User: A tryptophan on a helix is the most distinctive residue of this site, on a U-box domain-containing protein from Emiliania huxleyi. The binder is a nanobody, numbered sequentially rather than by an antibody scheme.

Target: MPARSRAQLEVPRDERRAAEAQGPSSAAEAPAPREEEPPADFICPITTELMSDPVMAADGHSYERSAIERWLATKSTSPMTGEALVHSFLAPNHTLRRMIREWEEANAR

Starting binder: QVQLVESGGGLVQAEGSLRLSCLVSGDDFSNANVGWYRQAPGKQREFVARIFMDFLIKYADSVRGRFTISKDNSKKTLYLQMGSLQPEDTAVYYCRLFRYRFYWGQGTQVTVSS

Predicted starting complex, target first:
């Protein structure tokens, strides 16, 4: 549960709260980790969820196939920019799919 | 950097209503995917509602029909109108924005008494 701390909404530099006084450098003094989230590049901009079938649209961005297909059923614009797409073809992004699956396996709960 | 500040939480009786607000500073509010999450004590944070591009709206099943998400781009503010509140809606409610990365607010406490 975050609180609005002055100097430290997320902590780092001026540290808002931190005297930058250096504590012992070994592990126990590390800042509390942030809540773990998938890399943003693995997240569909439309659904904000991890992609399972990433496809690249004409705007160069990747989306969850089912989400961008629903988008394109009624729109011809980029979800990222609002500008017209030059085509509606969706290319499977096999490299991204593999990277996402590897990330999932490494971070399985 | 994007900052999000929630407000509007508080104590309310069951069947009551509250409206939460999330003021967003920074760029790209209009084009961002923005939403609400909540975390009850001892539970994982769960999705509540999101809105993308002013019209693509999704709700969690547990709140559909009782909560309404909306936004005002000119005020850079996201809203959650919560109606028919029940004790199980008690949680800290968080505003979240996604545009190239995730940003979270600090949360606002909602407590529903019976």
């Amino acid at each position: 549960m975050p609180a609005r701390s002055r100097a430290q909404l997320e902590v780092p530099r001026d540290e808002r709260r931190a005297a930058e006084a250096q504590g012992p450098s070994s592990a126990a003094e590390a800042p509390a980790p942030r809540e773990e989230e998938p890399p943003a590049d693995f997240i569909c901009p439309i659904t904000t969820e991890l992609m399972s079938d990433p496809v690249m649209a004409a705007d160069g961005h990747s989306y969850e196939r089912s989400a961008i297909e629903r988008w394109l059923a009624t729109k011809s614009t980029s979800p990222m920019t609002g500008e017209a797409l030059v085509h509606s073809f969706l290319a499977p992004n096999h490299t991204l799919r593999r990277m996402i699956r590897e990330w999932e396996e490494a971070n399985a709960r | 950097q994007v900052q999000l500040v929630e407000s509007g939480g508080g104590l309310v009786q069951a069947e009551g209503s509250l409206r939460l607000s999330c003021l967003v500073s920074g760029d790209d509010f209009s084009n961002a995917n923005v939403g609400w999450y909540r975390q009850a004590p001892g539970k994982q944070r769960e999705f509540v509602a999101r809105i993308f591009m002013d019209f693509l709206i999704k709700y969690a099943d547990s709140v559909r029909g009782r909560f309404t998400i909306s936004k005002d781009n000119s005020k850079k503010t996201l809203y959650l109108q919560m109606g028919s509140l029940q004790p199980e809606d008690t949680a800290v409610y968080y505003c979240r924005l996604f545009r190239y990365r995730f940003y979270w607010g600090q949360g606002t406490q909602v407590t529903v008494s019976s």

What surrounds that tryptophan?

Reply: The target's W71 shares its helix with R70, near one loop carrying I43 through E49 and another carrying P79 and M80. Every structure and outcome here reflects a model's prediction of the interface, not a laboratory measurement.

User: In the binder's CDR3, F98 packs against target I43, P45 and T48, while R99 touches target M80 and hydrogen-bonds to its backbone. Would F98Y/R99L hurt binding?

Reply: Yes, it's predicted to hurt badly, and no reliable pose emerges. Tyrosine adds a polar hydroxyl and leucine lacks arginine's hydrogen-bonding side chain, so either could be responsible.

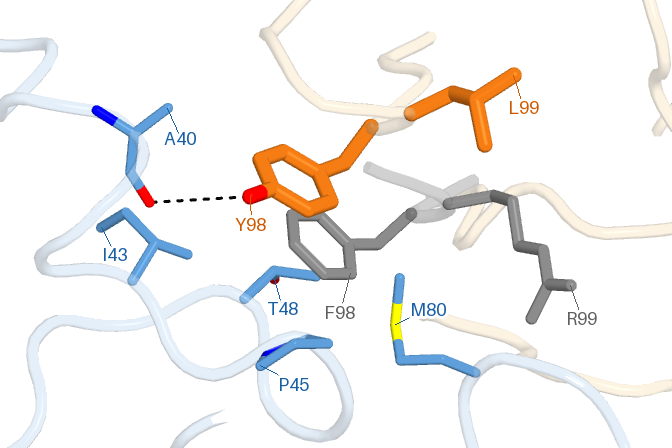
F98Y/R99L near target I43, P45, T48 and M80, with old side chains gray, new ones orange and target residues blue. These views use one predicted model apiece and draw its polar contacts as dashes; the description keeps to bonds found in a majority of the models.

User: Is F98Y alone, at those same contacts, harmful or helpful?

Reply: Very harmful, the prediction suggests, again without a settled pose. One hydroxyl is enough, probably because this largely nonpolar patch offers it little room or no partner.

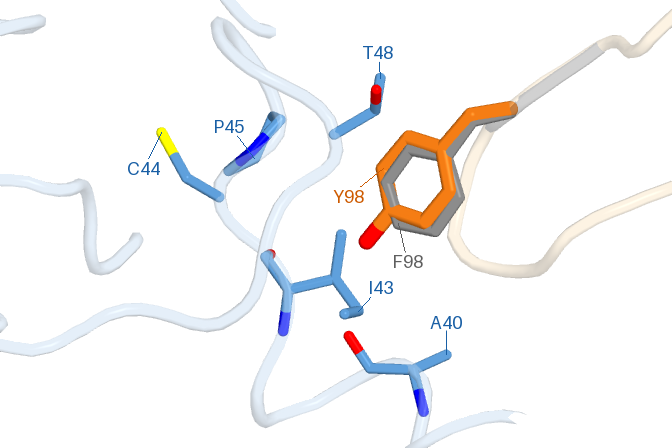
F98Y laid onto the earlier pose, near target I43, P45 and T48.

User: S30 and N31 in CDR1 make no steady target contact. Does S30R/N31H favour or disfavour binding?

Reply: It favours predicted binding, giving the best design so far. In a shifted pose, H31 lies against target M80, T81 and G82, while R30 stays unengaged. Binder Y100 gains target H61, and binder W104 loses its hydrogen bond to target E37. The histidine ring covering more loop is a plausible reason, though neither replacement is tested alone.

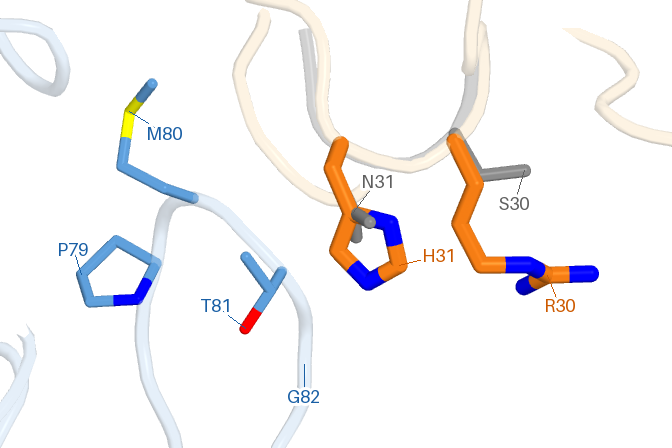
S30R/N31H near target M80, T81 and G82, with the old binder laid onto the new pose.

User: Building on that, would R101A hurt? This CDR3 arginine only grazes target A40.

Reply: No, likely no real effect on predicted binding. The pose moves, but alanine brushes A40 too, so the long charged side chain seems dispensable. The best design so far keeps R101.

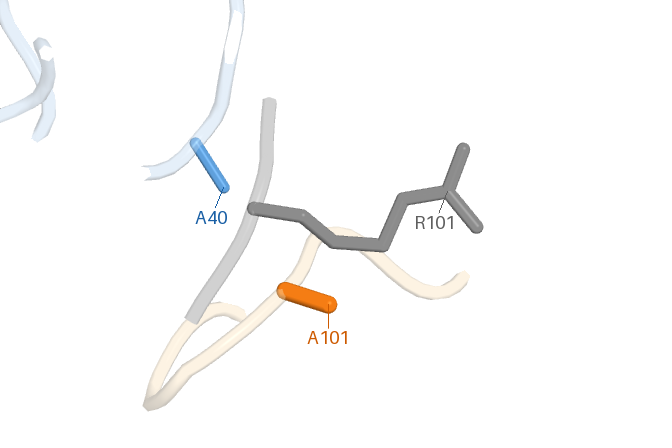
R101A beside target A40.

User: Its neighbour Y100 rests on target H61 and M80. Is Y100D harmful or helpful?

Reply: Strongly harmful, by the prediction. Aspartate leaves both partners and merely skims target A40, and as the binder shifts, its H31 loses target M80 and G82. A short, charged side chain presumably cannot replace a ring's broad packing surface.

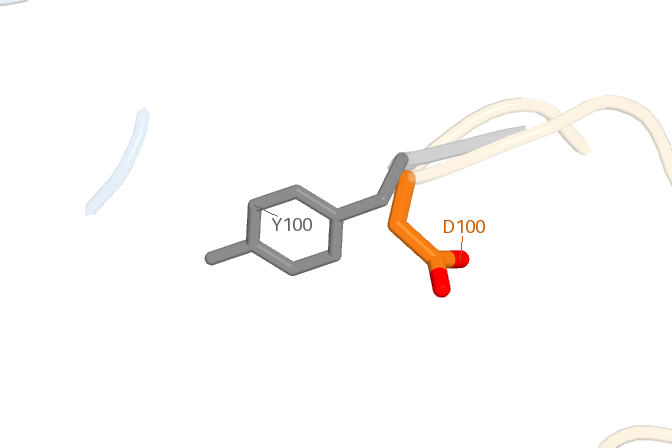
Y100D, with the old binder laid onto the new pose and no target residue close enough to draw.

User: K58 in CDR2 forms a salt bridge with target E49, and R99 still holds target M80. Comment on whether K58Y/R99F favours or disfavours binding.

Reply: It disfavours binding in the model. Y58 finds no steady partner, and F99 touches M80 without the hydrogen bond. The pose shifts, with binder H31 losing target G82, while binder R50 gains a backbone hydrogen bond at target I46 and F102 reaches target T48. Those gains apparently fail to offset two lost polar links.

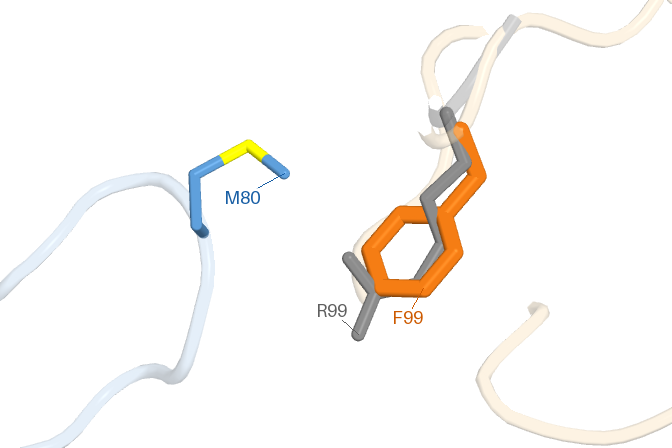
R99F beside target M80, with the old binder laid onto the new pose.

User: H31 covers target M80 through G82, and F98 now touches target A40 along with its earlier partners. Would H31T/F98Y hurt?

Reply: Yes, it's expected to hurt severely, leaving no dependable pose. Threonine may cover less of the loop, but F98Y alone has already shown this effect, so H31T's share is unknown.

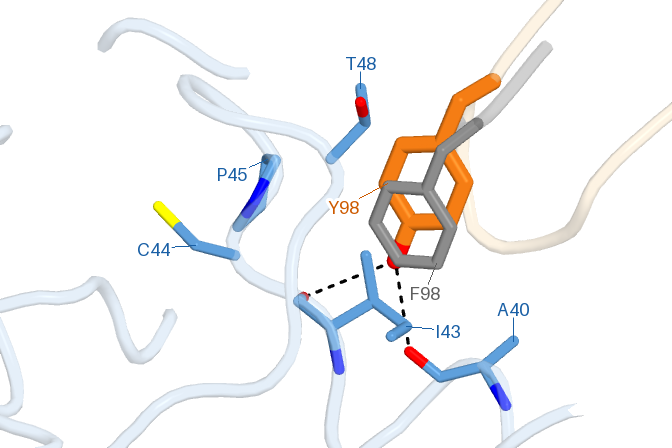
The F98Y replacement near target A40, I43, P45 and T48.

User: L56 in CDR2 leans on target W71. Is L56F harmful or helpful?

Reply: Helpful, according to the prediction, and it becomes the best design so far. The pose adjusts, and phenylalanine keeps W71 while adding target I46 and R70. The larger ring likely bridges the nonpolar surface between helix and loop better than leucine.

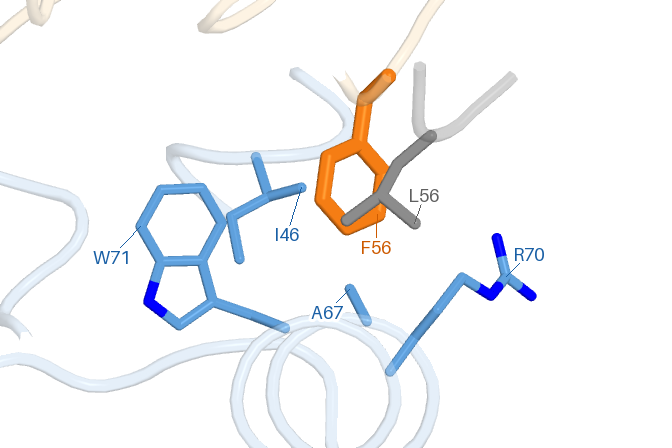
L56F among target I46, A67, R70 and W71.

User: With F56 on those residues, CDR3's R96 pairs with target E15 and hydrogen-bonds to target T48. Does F56D/R96W favour or disfavour binding?

Reply: It heavily disfavours predicted binding. D56 scarcely reaches I46 and R70, and W96 touches T48 but makes neither polar link. In the altered pose, binder H31 loses target M80 and F98 loses target A40. Putting charge on a greasy surface and removing a salt bridge could both contribute.

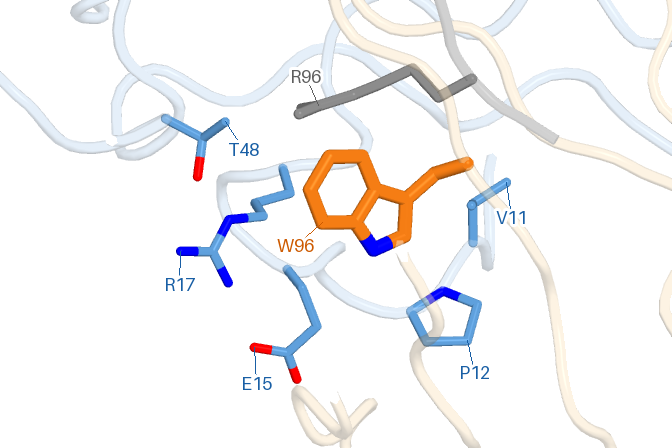
The R96W replacement near target E15, R17 and T48.

User: Would F56R/F102M hurt? F56 sits on target I46, R70 and W71, and CDR3's F102 on target P12, E37 and I43.

Reply: Yes, the predicted damage is large, with no convincing pose. Arginine would bring positive charge beside the target's R70, and methionine gives up a flat ring, but their effects can't be separated here.

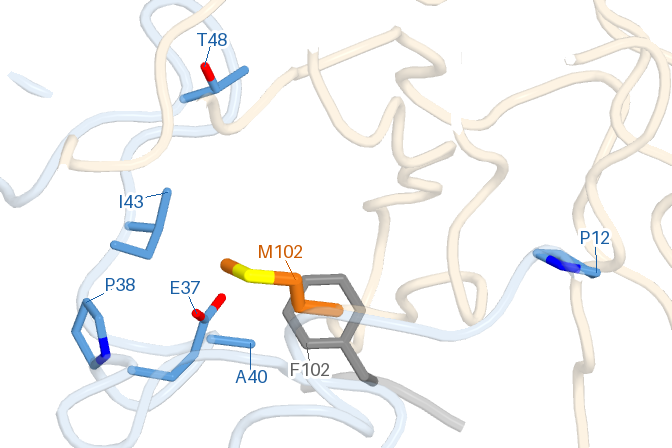
The F102M replacement near target P12, E37 and I43.

User: N33 in CDR1 hydrogen-bonds to the backbone of target P45 and I46 and touches T48, while M53 in CDR2 contacts target W71. Is N33T/M53G harmful or helpful?

Reply: Helpful, apparently: predicted binding improves, and both carry into the best design so far. T33 retains asparagine's contacts and G53 makes no steady ones. The pose shifts, binder F55 leaves target K75, and R99 stops packing against target M80 but keeps its hydrogen bond. These contacts don't explain the gain.

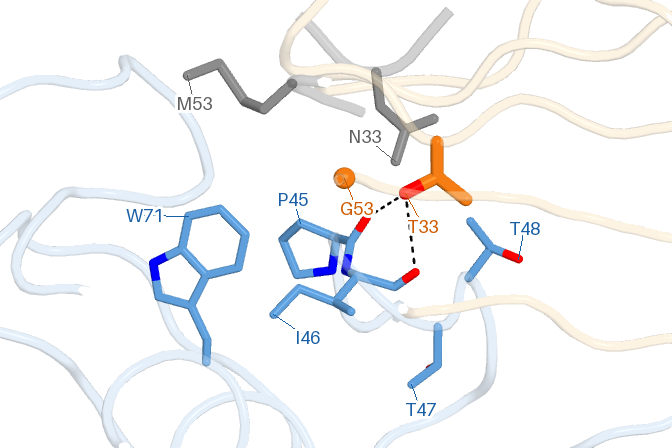
N33T/M53G near target P45, I46, T48 and W71.

User: Y100 still lies on target H61 and M80, and F102 now contacts only target I43. Does Y100W/F102M favour or disfavour binding?

Reply: It disfavours binding, as modelled. With some repositioning, W100 keeps both partners, while M102 only brushes target E37 and I43. Looser packing at 102 may be the cost, though tryptophan's bulk could matter too.

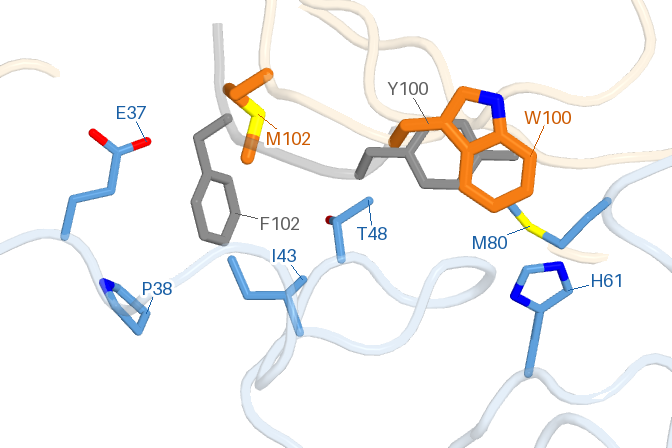
Y100W/F102M near target E37, I43, H61 and M80.

User: F52 in CDR2 nestles among target I46, W71 and P79, and R96 hydrogen-bonds to target T48. Would F52I/R96E hurt?

Reply: Yes, it's predicted to hurt greatly, and the model cannot place the binder with confidence. Isoleucine may underfill the ring's space, and glutamate reverses a charge near acidic target residues. Either might suffice.

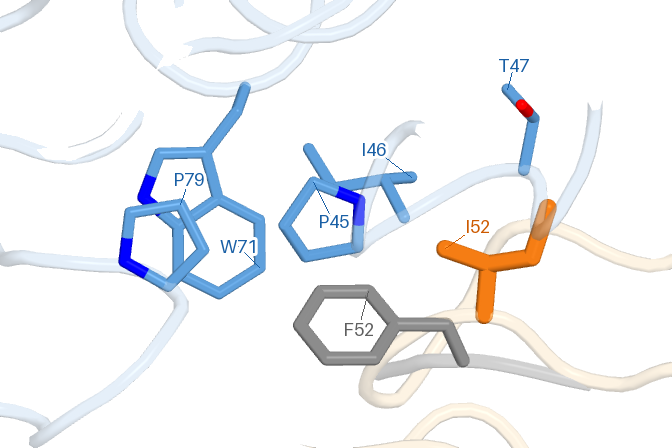
The F52I replacement laid onto the earlier pose, near target I46, W71 and P79.

User: F55 in CDR2 packs against target R70 and W71, with a backbone hydrogen bond to R70. F98 covers target A40, I43, P45 and T48. Is F55Y/F98V harmful or helpful?

Reply: Very harmful, as computed. Y55 keeps the backbone bond and adds a hydrogen bond to target T74 but loses the packing, while V98 retains only T48. As the pose moves, binder R96 trades target T48 for a salt bridge to E37, F102 gains target E37 and A40, and D54 loses its salt bridge to target K75. Valine is probably too small, although F55Y may share the blame.

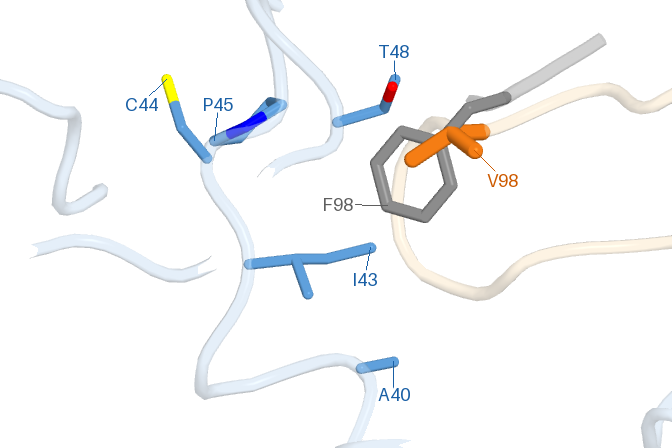
The F98V replacement near target A40, I43, P45 and T48.

User: With F98 on that same patch and Y100 on target H61 and M80, does F98Y/Y100W favour or disfavour binding?

Reply: It disfavours predicted binding, though less drastically than earlier F98Y designs. In a shifted pose, Y98 keeps P45 and T48 but loses A40 and I43, again suggesting a poorer fit. W100 holds both partners, and binder F102 gains target T48. Why the penalty is milder is unclear.

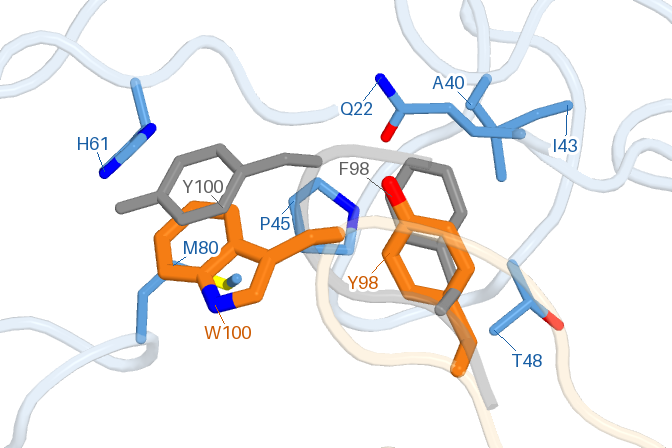
F98Y/Y100W near target A40, I43, P45, T48, H61 and M80.

User: D54 in CDR2 pairs with target K75, and R99 hydrogen-bonds to target M80's backbone. Would D54Y/R99S hurt?

Reply: Yes, a steep loss is predicted, with no trustworthy pose. Tyrosine cannot form the salt bridge and serine is probably too short to reach M80, so both are suspects.

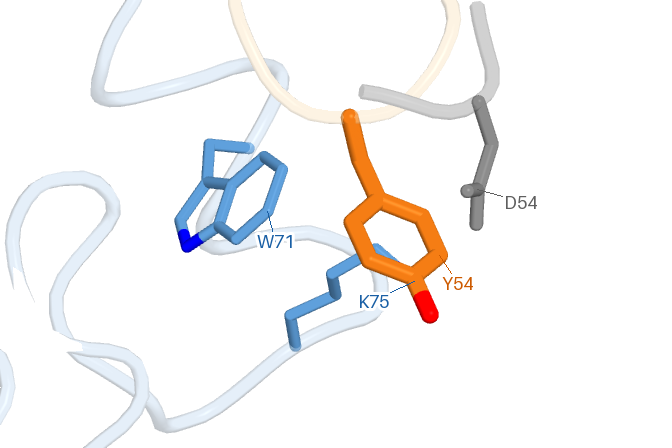
The D54Y replacement laid onto the earlier pose, near target W71 and K75.

User: Which design is best overall?

Reply: The one carrying S30R/N31H/N33T/M53G/L56F, which is predicted to bind far better than the start, with a confidently modelled interface.

Its sequence: QVQLVESGGGLVQAEGSLRLSCLVSGDDFRHATVGWYRQAPGKQREFVARIFGDFFIKYADSVRGRFTISKDNSKKTLYLQMGSLQPEDTAVYYCRLFRYRFYWGQGTQVTVSS

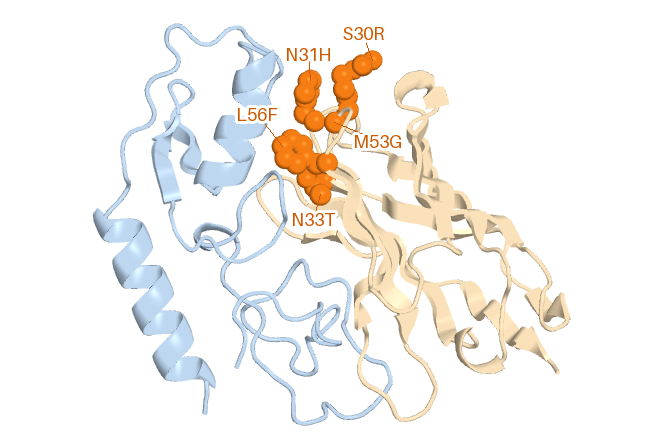
The final complex, with the target pale blue, the binder pale orange and side chains that differ from the start as orange spheres.

User: What does this target want from a binder?

Reply: The predictions favour aromatic rings on its nonpolar patches. Binder F52, F55 and F56 surround target W71, F98 covers target A40, I43, P45 and T48 with F102 alongside, and Y100 and H31 flank target M80. Single replacements support phenylalanine over leucine at 56, phenylalanine over tyrosine at 98, and tyrosine over aspartate at 100.

Polar links complete the modelled interface: binder T33 and R50 to the backbone of target P45 through T47, R50 and K58 to target E49, D54 to target K75, R96 to target T48, and R99 to target M80's backbone. Their individual worth is less certain, since none is replaced alone. Small side chains appear acceptable at 53 and 101.

The predictions argue against a hydroxyl at 98 or aspartate at 100 and, on the evidence of paired replacements, against charge at 56, shrinking the rings at 52, 98 or 102, or giving up the charged side chains at 54, 58, 96 and 99.